# Interface review: a minibinder against a cytoplasmic protein from Bacilli

The target is a cytoplasmic protein from Bacilli, or possibly one domain of it. Its site spans helices and loops, mixing hydrophobic side chains with lysines and arginines.

Target: MNNNDRLLRLRYAIDLKDRDLIKAFELGGVPLTKEEARAVLTKVQDKHEEDAEKNVYEKALNNQVFDAFLNGLILLARGPQKEKPAGTAVQPSKDIKNINIVLLKKLKIALSMTTEDILAIFAEVELYPSKGEIGAFLRKEGQRNFKPCGDKYMRNFLKGLGIYNRKK

Starting 75-residue minibinder: GPSAESLAYYREFRRLLDEIRRNRDNAGEALRQLAAIVEELGSEEAVVDIFDELGDDEYDDEEIRFYVSWALSYQ

Predicted complex (target, then binder):
Amino acid sequence: MNNNDRLLRLRYAIDLKDRDLIKAFELGGVPLTKEEARAVLTKVQDKHEEDAEKNVYEKALNNQVFDAFLNGLILLARGPQKEKPAGTAVQPSKDIKNINIVLLKKLKIALSMTTEDILAIFAEVELYPSKGEIGAFLRKEGQRNFKPCGDKYMRNFLKGLGIYNRKK
Amino acid sequence: GPSAESLAYYREFRRLLDEIRRNRDNAGEALRQLAAIVEELGSEEAVVDIFDELGDDEYDDEEIRFYVSWALSYQ
Repeated sequence: MNNNDRLLRLRYAIDLKDRDLIKAFELGGVPLTKEEARAVLTKVQDKHEEDAEKNVYEKALNNQVFDAFLNGLILLARGPQKEKPAGTAVQPSKDIKNINIVLLKKLKIALSMTTEDILAIFAEVELYPSKGEIGAFLRKEGQRNFKPCGDKYMRNFLKGLGIYNRKK
Repeated sequence: GPSAESLAYYREFRRLLDEIRRNRDNAGEALRQLAAIVEELGSEEAVVDIFDELGDDEYDDEEIRFYVSWALSYQ
């Protein structure tokens, strides 16, 4: 799963409109034109690659750009922001080795989720991680009890998020 | 074990973070209170250290830093 796949699934899960998607990239410091925003969401069709496990997009999102988008989403979702002193920002992620952990952490912030909300989202797709396992996903690599969050878990989380949001 | 002072700060921070997260559109007073306590402690690192000492399992370092940074920028 690449970051374009993550963006498409997230956009569907939270019903993120084109206007807000573009605004999040802008707030994250990596502004996209309308055409570039379309390109990151547009798969390159190759009917001879039907067995390929990788989707290819007209414009690829690397980890740094996707992290910037997530920072912008946090800022877009943050409440009263009338005055922002210079130098105040969501901290950029350093040396992104596990983008799924970054995505889960920043979604928890952007969507004001509790750990209980995350458990309920996984339950929508019949996954039942413990509270301790969620904590392990959210820890930095190298910390005690760290557990990487794989693509299977993230795909199911985003699917569950979509179901969970439609029930609210 | 944690001091009575550390526990008091932890409880107040936890209450404010929970309130800001729950009432994002009306978080201004909670943000101001959070900023005041951060300034009293002298750094956001002091807040992170208190949450680690108390074994908090709801807010990781990055979340704490986000809310602290927001509070300090809000005024």

All structures and outcomes here are computed, not measured. Each trial modifies the parent, the best design so far, and its substitutions carry forward only if it becomes the new parent.

Initially, binder Glu58 and Glu63 form salt bridges with target Lys108, while binder Asp60 and Glu62 pair with target Lys105. Binder Phe66 rests against target Ile74, Arg78 and Ile109.

## The acidic stretch and the loop after helix 1

Trial 1 puts aspartate in place of binder Glu58, glutamate in place of Asp60, lysine in place of Glu63 and leucine in place of Ser73. It is predicted to bind far worse. No reliable complex emerges. Reversing the charge facing target Lys108 is a plausible cause, but no substitution is isolated.

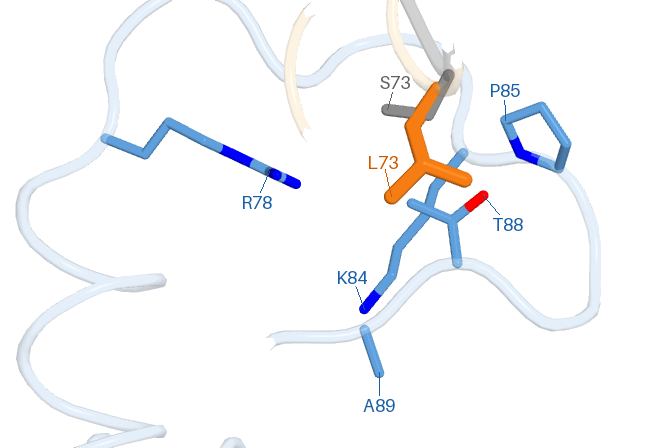
Leucine (orange) in place of binder Ser73 (gray), overlaid on the parent's pose near target Arg78, Pro85 and Thr88 (blue). Only one of the repeated predictions is pictured each time, with dashes for its possible hydrogen bonds; some don't hold up in repeat predictions, and the text doesn't count them.

In trial 2, glutamine in place of binder Arg24 is expected to enhance affinity greatly, and this becomes the parent. The loop arginine's hydrogen bonds to target Ile109, Ala110 and Ser112 disappear, and glutamine finds no lasting partner. The binder shifts, bonding its Ile20 and Arg21 backbone to target Arg78. Shedding a positive charge may help it settle against this basic surface.

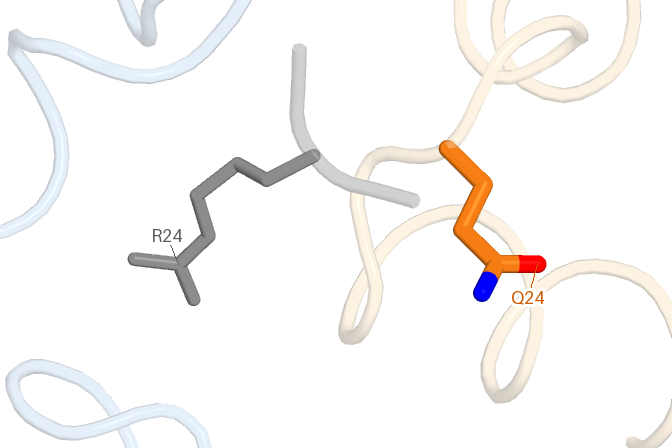
Glutamine in place of binder Arg24, with the old binder overlaid on the new pose.

Trial 3 has aspartate in place of binder Glu58, serine in place of Asp60, tyrosine in place of Phe66 and phenylalanine in place of Tyr67. Together they are expected to hurt. Tyr66 keeps the ring's packing and adds a hydrogen bond to target Arg78, but that arginine loses its bonds to the binder backbone, possibly a poor exchange.

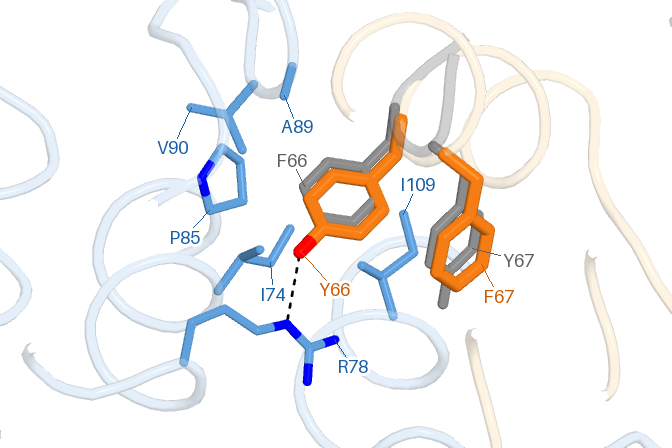
Tyrosine in place of binder Phe66 and phenylalanine in place of Tyr67, near target Ile74, Arg78 and Ile109.

With aspartate in place of binder Asn23 and lysine in place of Glu62, trial 4 is predicted to bind much worse. Its placement is uncertain. In the parent, Asn23 hydrogen-bonds to target Gln81 and the Glu83 backbone, and binder Glu62 pairs with target Lys105, so either substitution could bring like charges together.

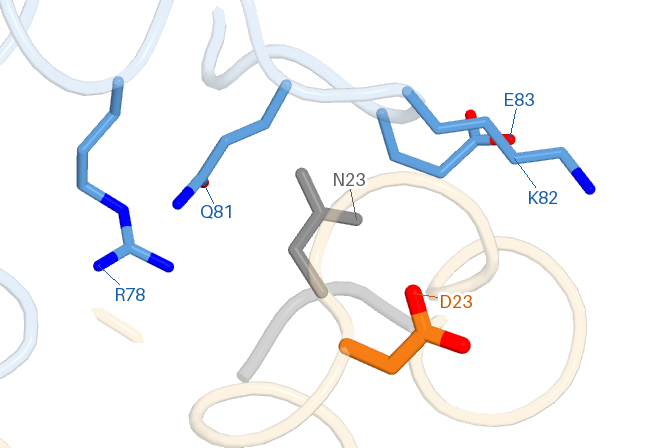
Aspartate in place of binder Asn23, overlaid on the parent's pose near target Gln81 and Glu83.

## Helix 4 and the loop before it

Trial 5 puts alanine in place of binder Leu31 and Ser69, methionine in place of Asp61 and aspartate in place of Ser73. Predicted affinity is about unchanged. Leu31's contact with target Glu83 and Asp61's salt bridge to target Lys140 vanish. In a shifted pose, binder Asp73 hydrogen-bonds to the backbone of target Thr88 and Ala89, perhaps compensating.

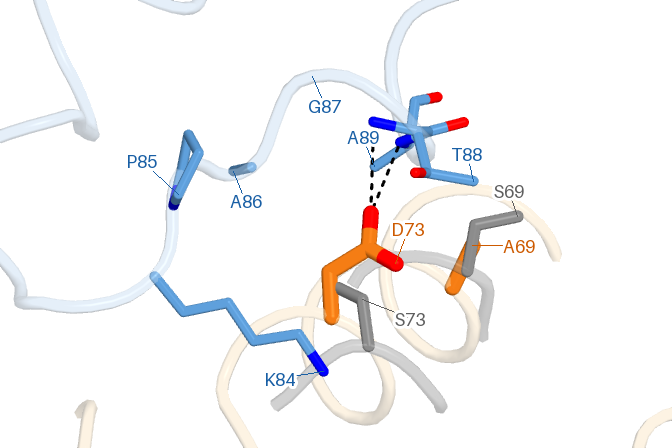
Aspartate in place of binder Ser73 and alanine in place of Ser69, near target Ala86, Thr88 and Ala89.

Glutamine in place of binder Asp61 and leucine in place of Ser73, in trial 6, are expected to reduce affinity sharply. Leucine lies against target Ala86, Thr88 and Ala89, but the bridge to target Lys140 goes, as does binder Trp70's bond to the target Lys84 backbone. The added packing apparently cannot cover these losses.

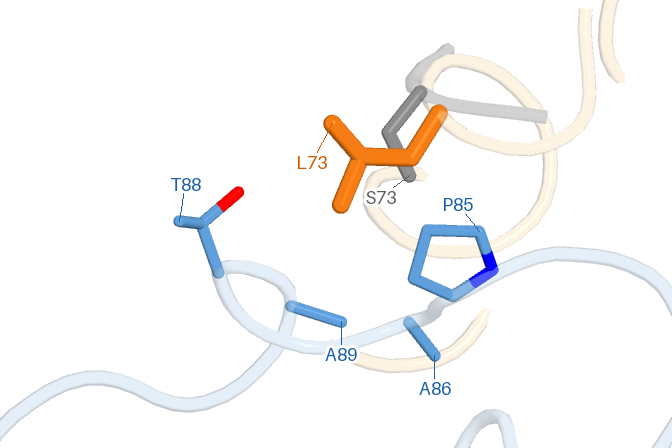
Leucine in place of binder Ser73, near target Ala86, Thr88 and Ala89.

Trial 7, with serine in place of binder Asp60 and tyrosine in place of Phe66, is predicted to bind worse. Tyrosine hydrogen-bonds to target Arg78 and Gln81 but leaves Pro85 as the binder moves. The backbone bonds lost in trial 3 go again, suggesting that this shared pair disturbs them.

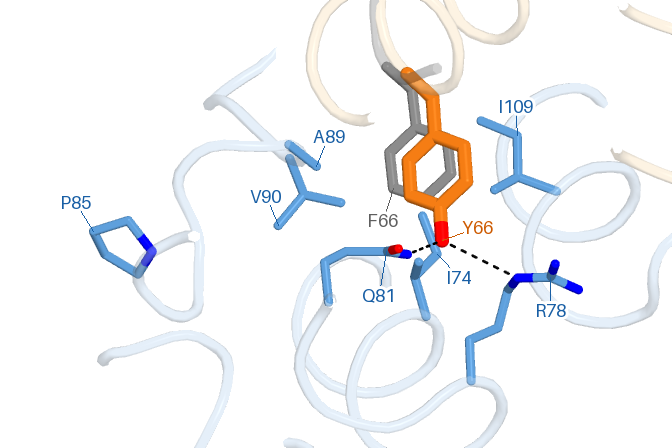
Tyrosine in place of binder Phe66, near target Arg78, Gln81 and Ile109.

Trial 8 brings glutamate in place of binder Ala27, isoleucine in place of Val48, aspartate in place of Glu58 and glycine in place of Ser69. The set is expected to hurt badly. Asp58 preserves glutamate's bonds, but position 27 leaves target Glu83 and binder Asn23 leaves target Gln81. Repulsion between the glutamates, or glycine loosening helix 4, could contribute.

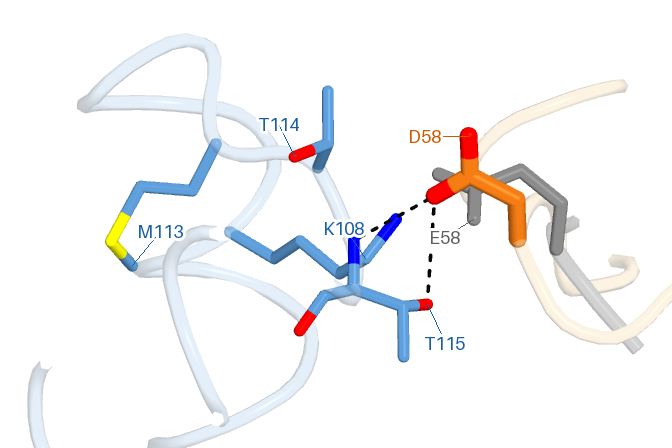
Aspartate in place of binder Glu58, near target Lys108, Thr114 and Thr115.

## Around target Glu83 and Lys108

In trial 9, leucine in place of binder Gly28 is expected to make little difference. A glancing contact between helix 2 and target Glu83 becomes packing, but a hydrocarbon probably gains little against a charged loop residue.

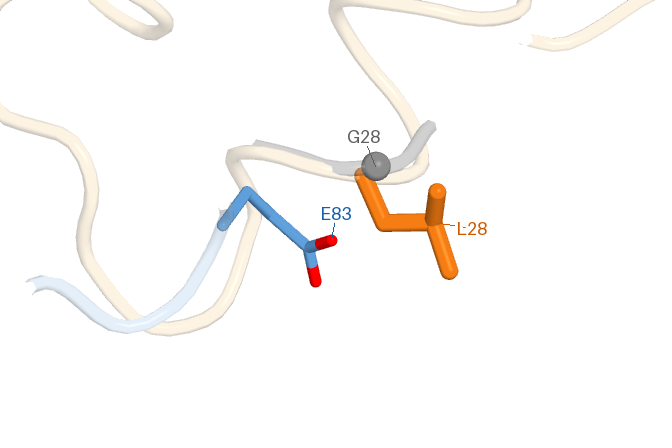
Leucine in place of binder Gly28, beside target Glu83.

Trial 10 uses phenylalanine in place of binder Arg21, asparagine in place of Asp60, histidine in place of Glu62 and threonine in place of Arg65. Predicted binding is far worse, with no dependable pose. Removing the arginines should ease repulsion from target lysines, but Arg21's hold on target Ser112 through Thr114 and Glu62's bridge to target Lys105 may matter more.

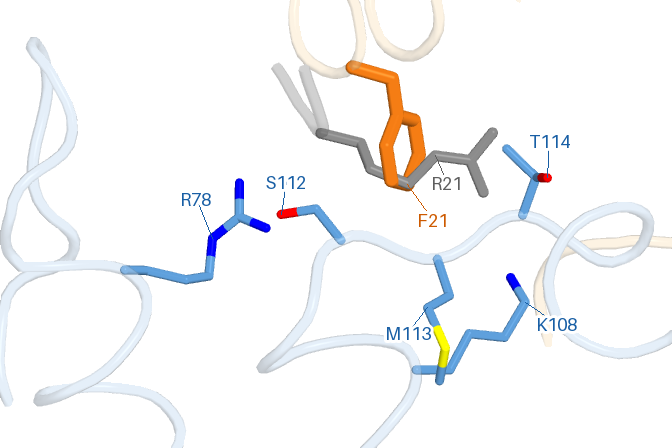
Phenylalanine in place of binder Arg21, overlaid on the parent's pose near target Ser112, Met113 and Thr114.

Leucine in place of binder Glu58, alone in trial 11, is expected to reduce affinity severely. The binder cannot be placed with confidence. Glutamate pairs with target Lys108 and hydrogen-bonds to target Thr115 at both backbone and side chain. Leucine's side chain can do neither, which suggests a polar anchor here.

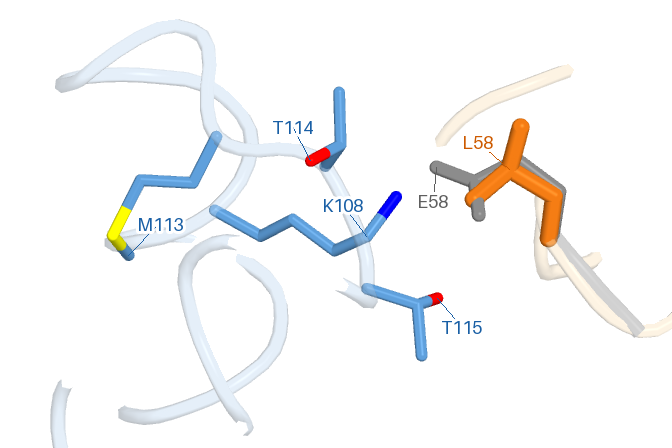
Leucine in place of binder Glu58, overlaid on the parent's pose near target Lys108 and Thr115.

Trial 12 combines aspartate in place of binder Asn23, serine in place of Asp60, asparagine in place of Ser69 and glutamate in place of Ser73. It is predicted to bind far worse. Without a trustworthy complex, repulsion between binder Asp23 and target Glu83 remains only a candidate explanation.

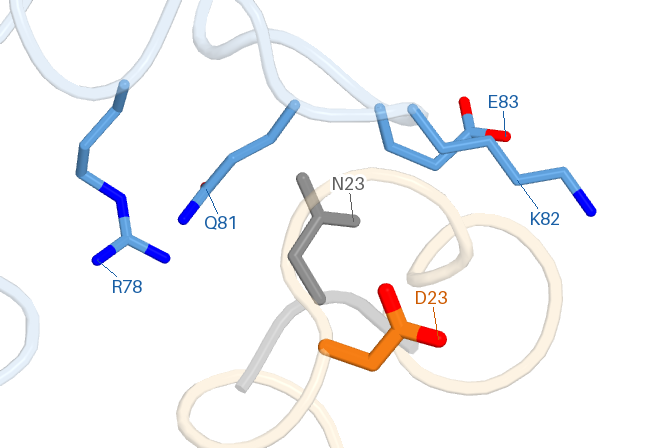
Aspartate in place of binder Asn23, overlaid on the parent's pose near target Arg78, Gln81 and Glu83.

## Helix 1, helix 4 and binder position 60

In trial 13, methionine in place of binder Ile20 and asparagine in place of Asp61 are expected to hurt greatly. Methionine retains the backbone bond to target Arg78, but the bridge to target Lys140 is lost, the pose moves and binder Asn23 releases target Gln81. Trial 5 tolerates losing that bridge, so it may not be the whole cause.

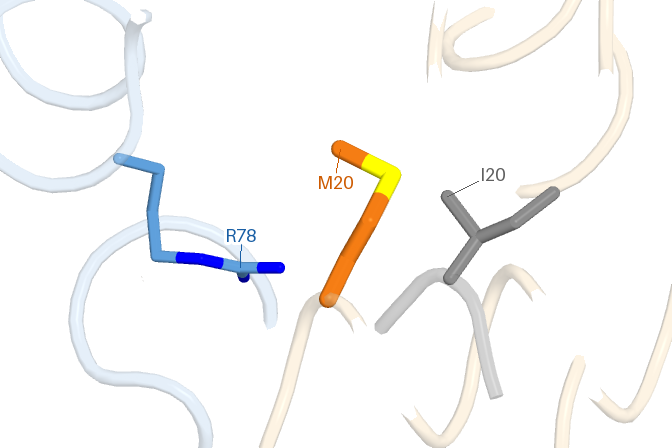
Methionine in place of binder Ile20, beside target Arg78.

Trial 14, with lysine in place of binder Arg14 and asparagine in place of Ser69, is predicted to bind better and becomes the parent. Position 14 has no persistent target contact, while Asn69 rests on target Ala89, which serine only grazes. Binder Gln24 now hydrogen-bonds to target Arg78, taking over from the binder's Ile20 and Arg21 backbone. Either substitution could be responsible.

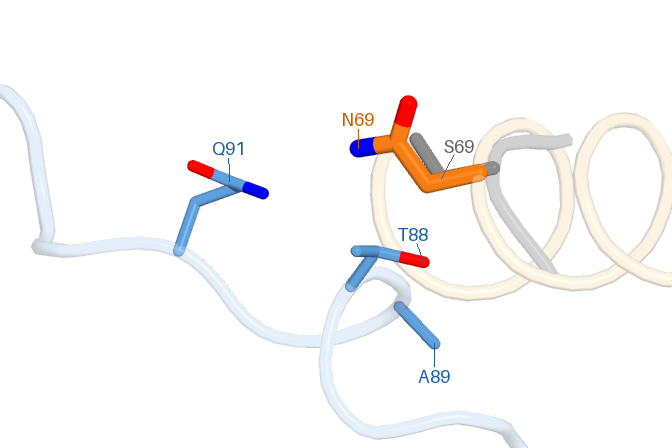
Asparagine in place of binder Ser69, near target Thr88, Ala89 and Gln91.

Serine in place of binder Asp60, alone in trial 15, is expected to reduce affinity. The smaller residue still touches target Lys105 but loses Leu138. Salt bridges appear elsewhere, yet binder Gln24 loses hydrogen bonds to target Arg78 and Glu83, which may outweigh them.

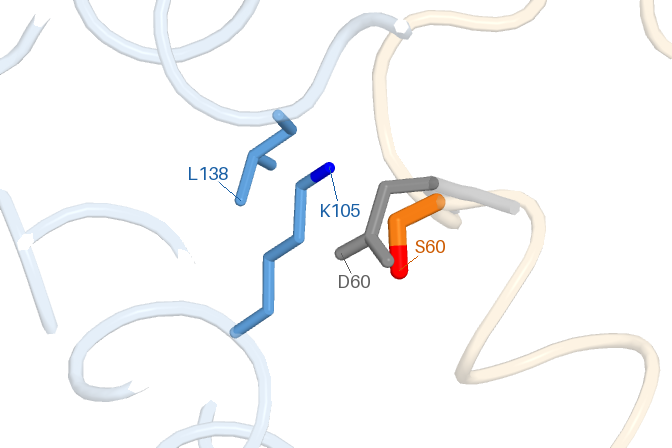
Serine in place of binder Asp60, near target Lys105 and Leu138.

Trial 16 pairs aspartate in place of binder Asn23 with serine in place of Asp60 and is predicted to bind far worse. No convincing pose results. Serine alone costs less, implicating Asp23. Since Asn23 has no stable contact in this parent, the added charge is a likelier cause than lost bonds.

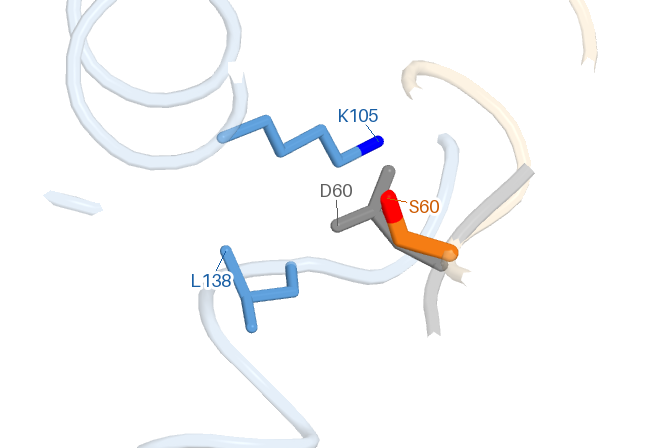
Serine in place of binder Asp60, shown with target Lys105 and Leu138.

Trial 17 puts methionine in place of binder Leu17, arginine in place of Glu39, asparagine in place of Leu54 and serine in place of Asp60. The combination is expected to help and becomes the parent. Only Ser60 consistently touches the target, retaining Lys105 and Leu138. Binder Glu62 regains its bridge to target Lys105, and binder Phe66 meets target Arg78. Given trial 15, the other substitutions probably help indirectly, though the contacts do not show how.

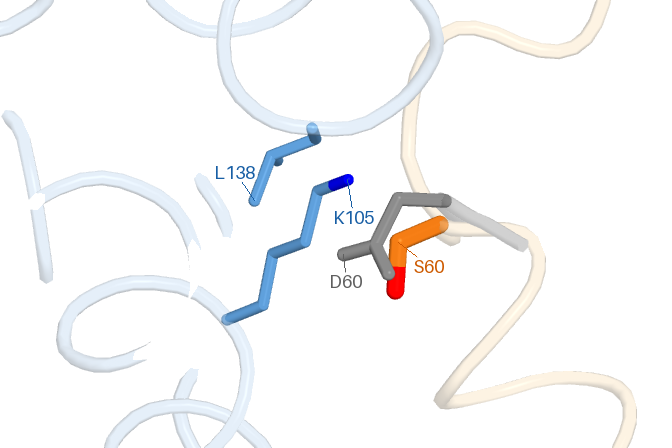
Serine in place of binder Asp60, beside target Lys105 and Leu138.

## The whole interface

The best design comes from trial 17 and is predicted to bind far better than the start. It carries Lys14, Met17, Gln24, Arg39, Asn54, Ser60 and Asn69.

Final sequence: GPSAESLAYYREFKRLMDEIRRNQDNAGEALRQLAAIVRELGSEEAVVDIFDENGDDEYSDEEIRFYVNWALSYQ

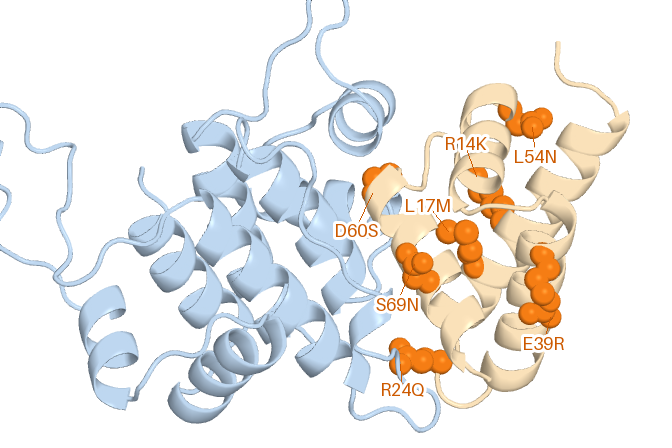
The final complex, with the target pale blue, the binder pale orange and side chains that differ from the start as orange spheres.

The predictions favor acidic side chains facing target Lys105 and Lys108. The clearest case is binder Glu58, which also holds target Thr115, with support from binder Glu62 and Glu63. They also favor neutral glutamine over arginine at binder position 24, where it ultimately bonds to target Arg78.

On weaker evidence, from combined substitutions, they favor binder Phe66 against target Ile74, Val90 and Ile109, binder Arg21 along target Ser112 through Thr114, and binder Asn69 on target Ala89.

In the binder, the predictions argue against leucine at 58 and aspartate at 23 and, less certainly, against lysine at 62 or 63, tyrosine at 66 and leucine at 73. Serine at 60 depends on the substitutions that accompany it.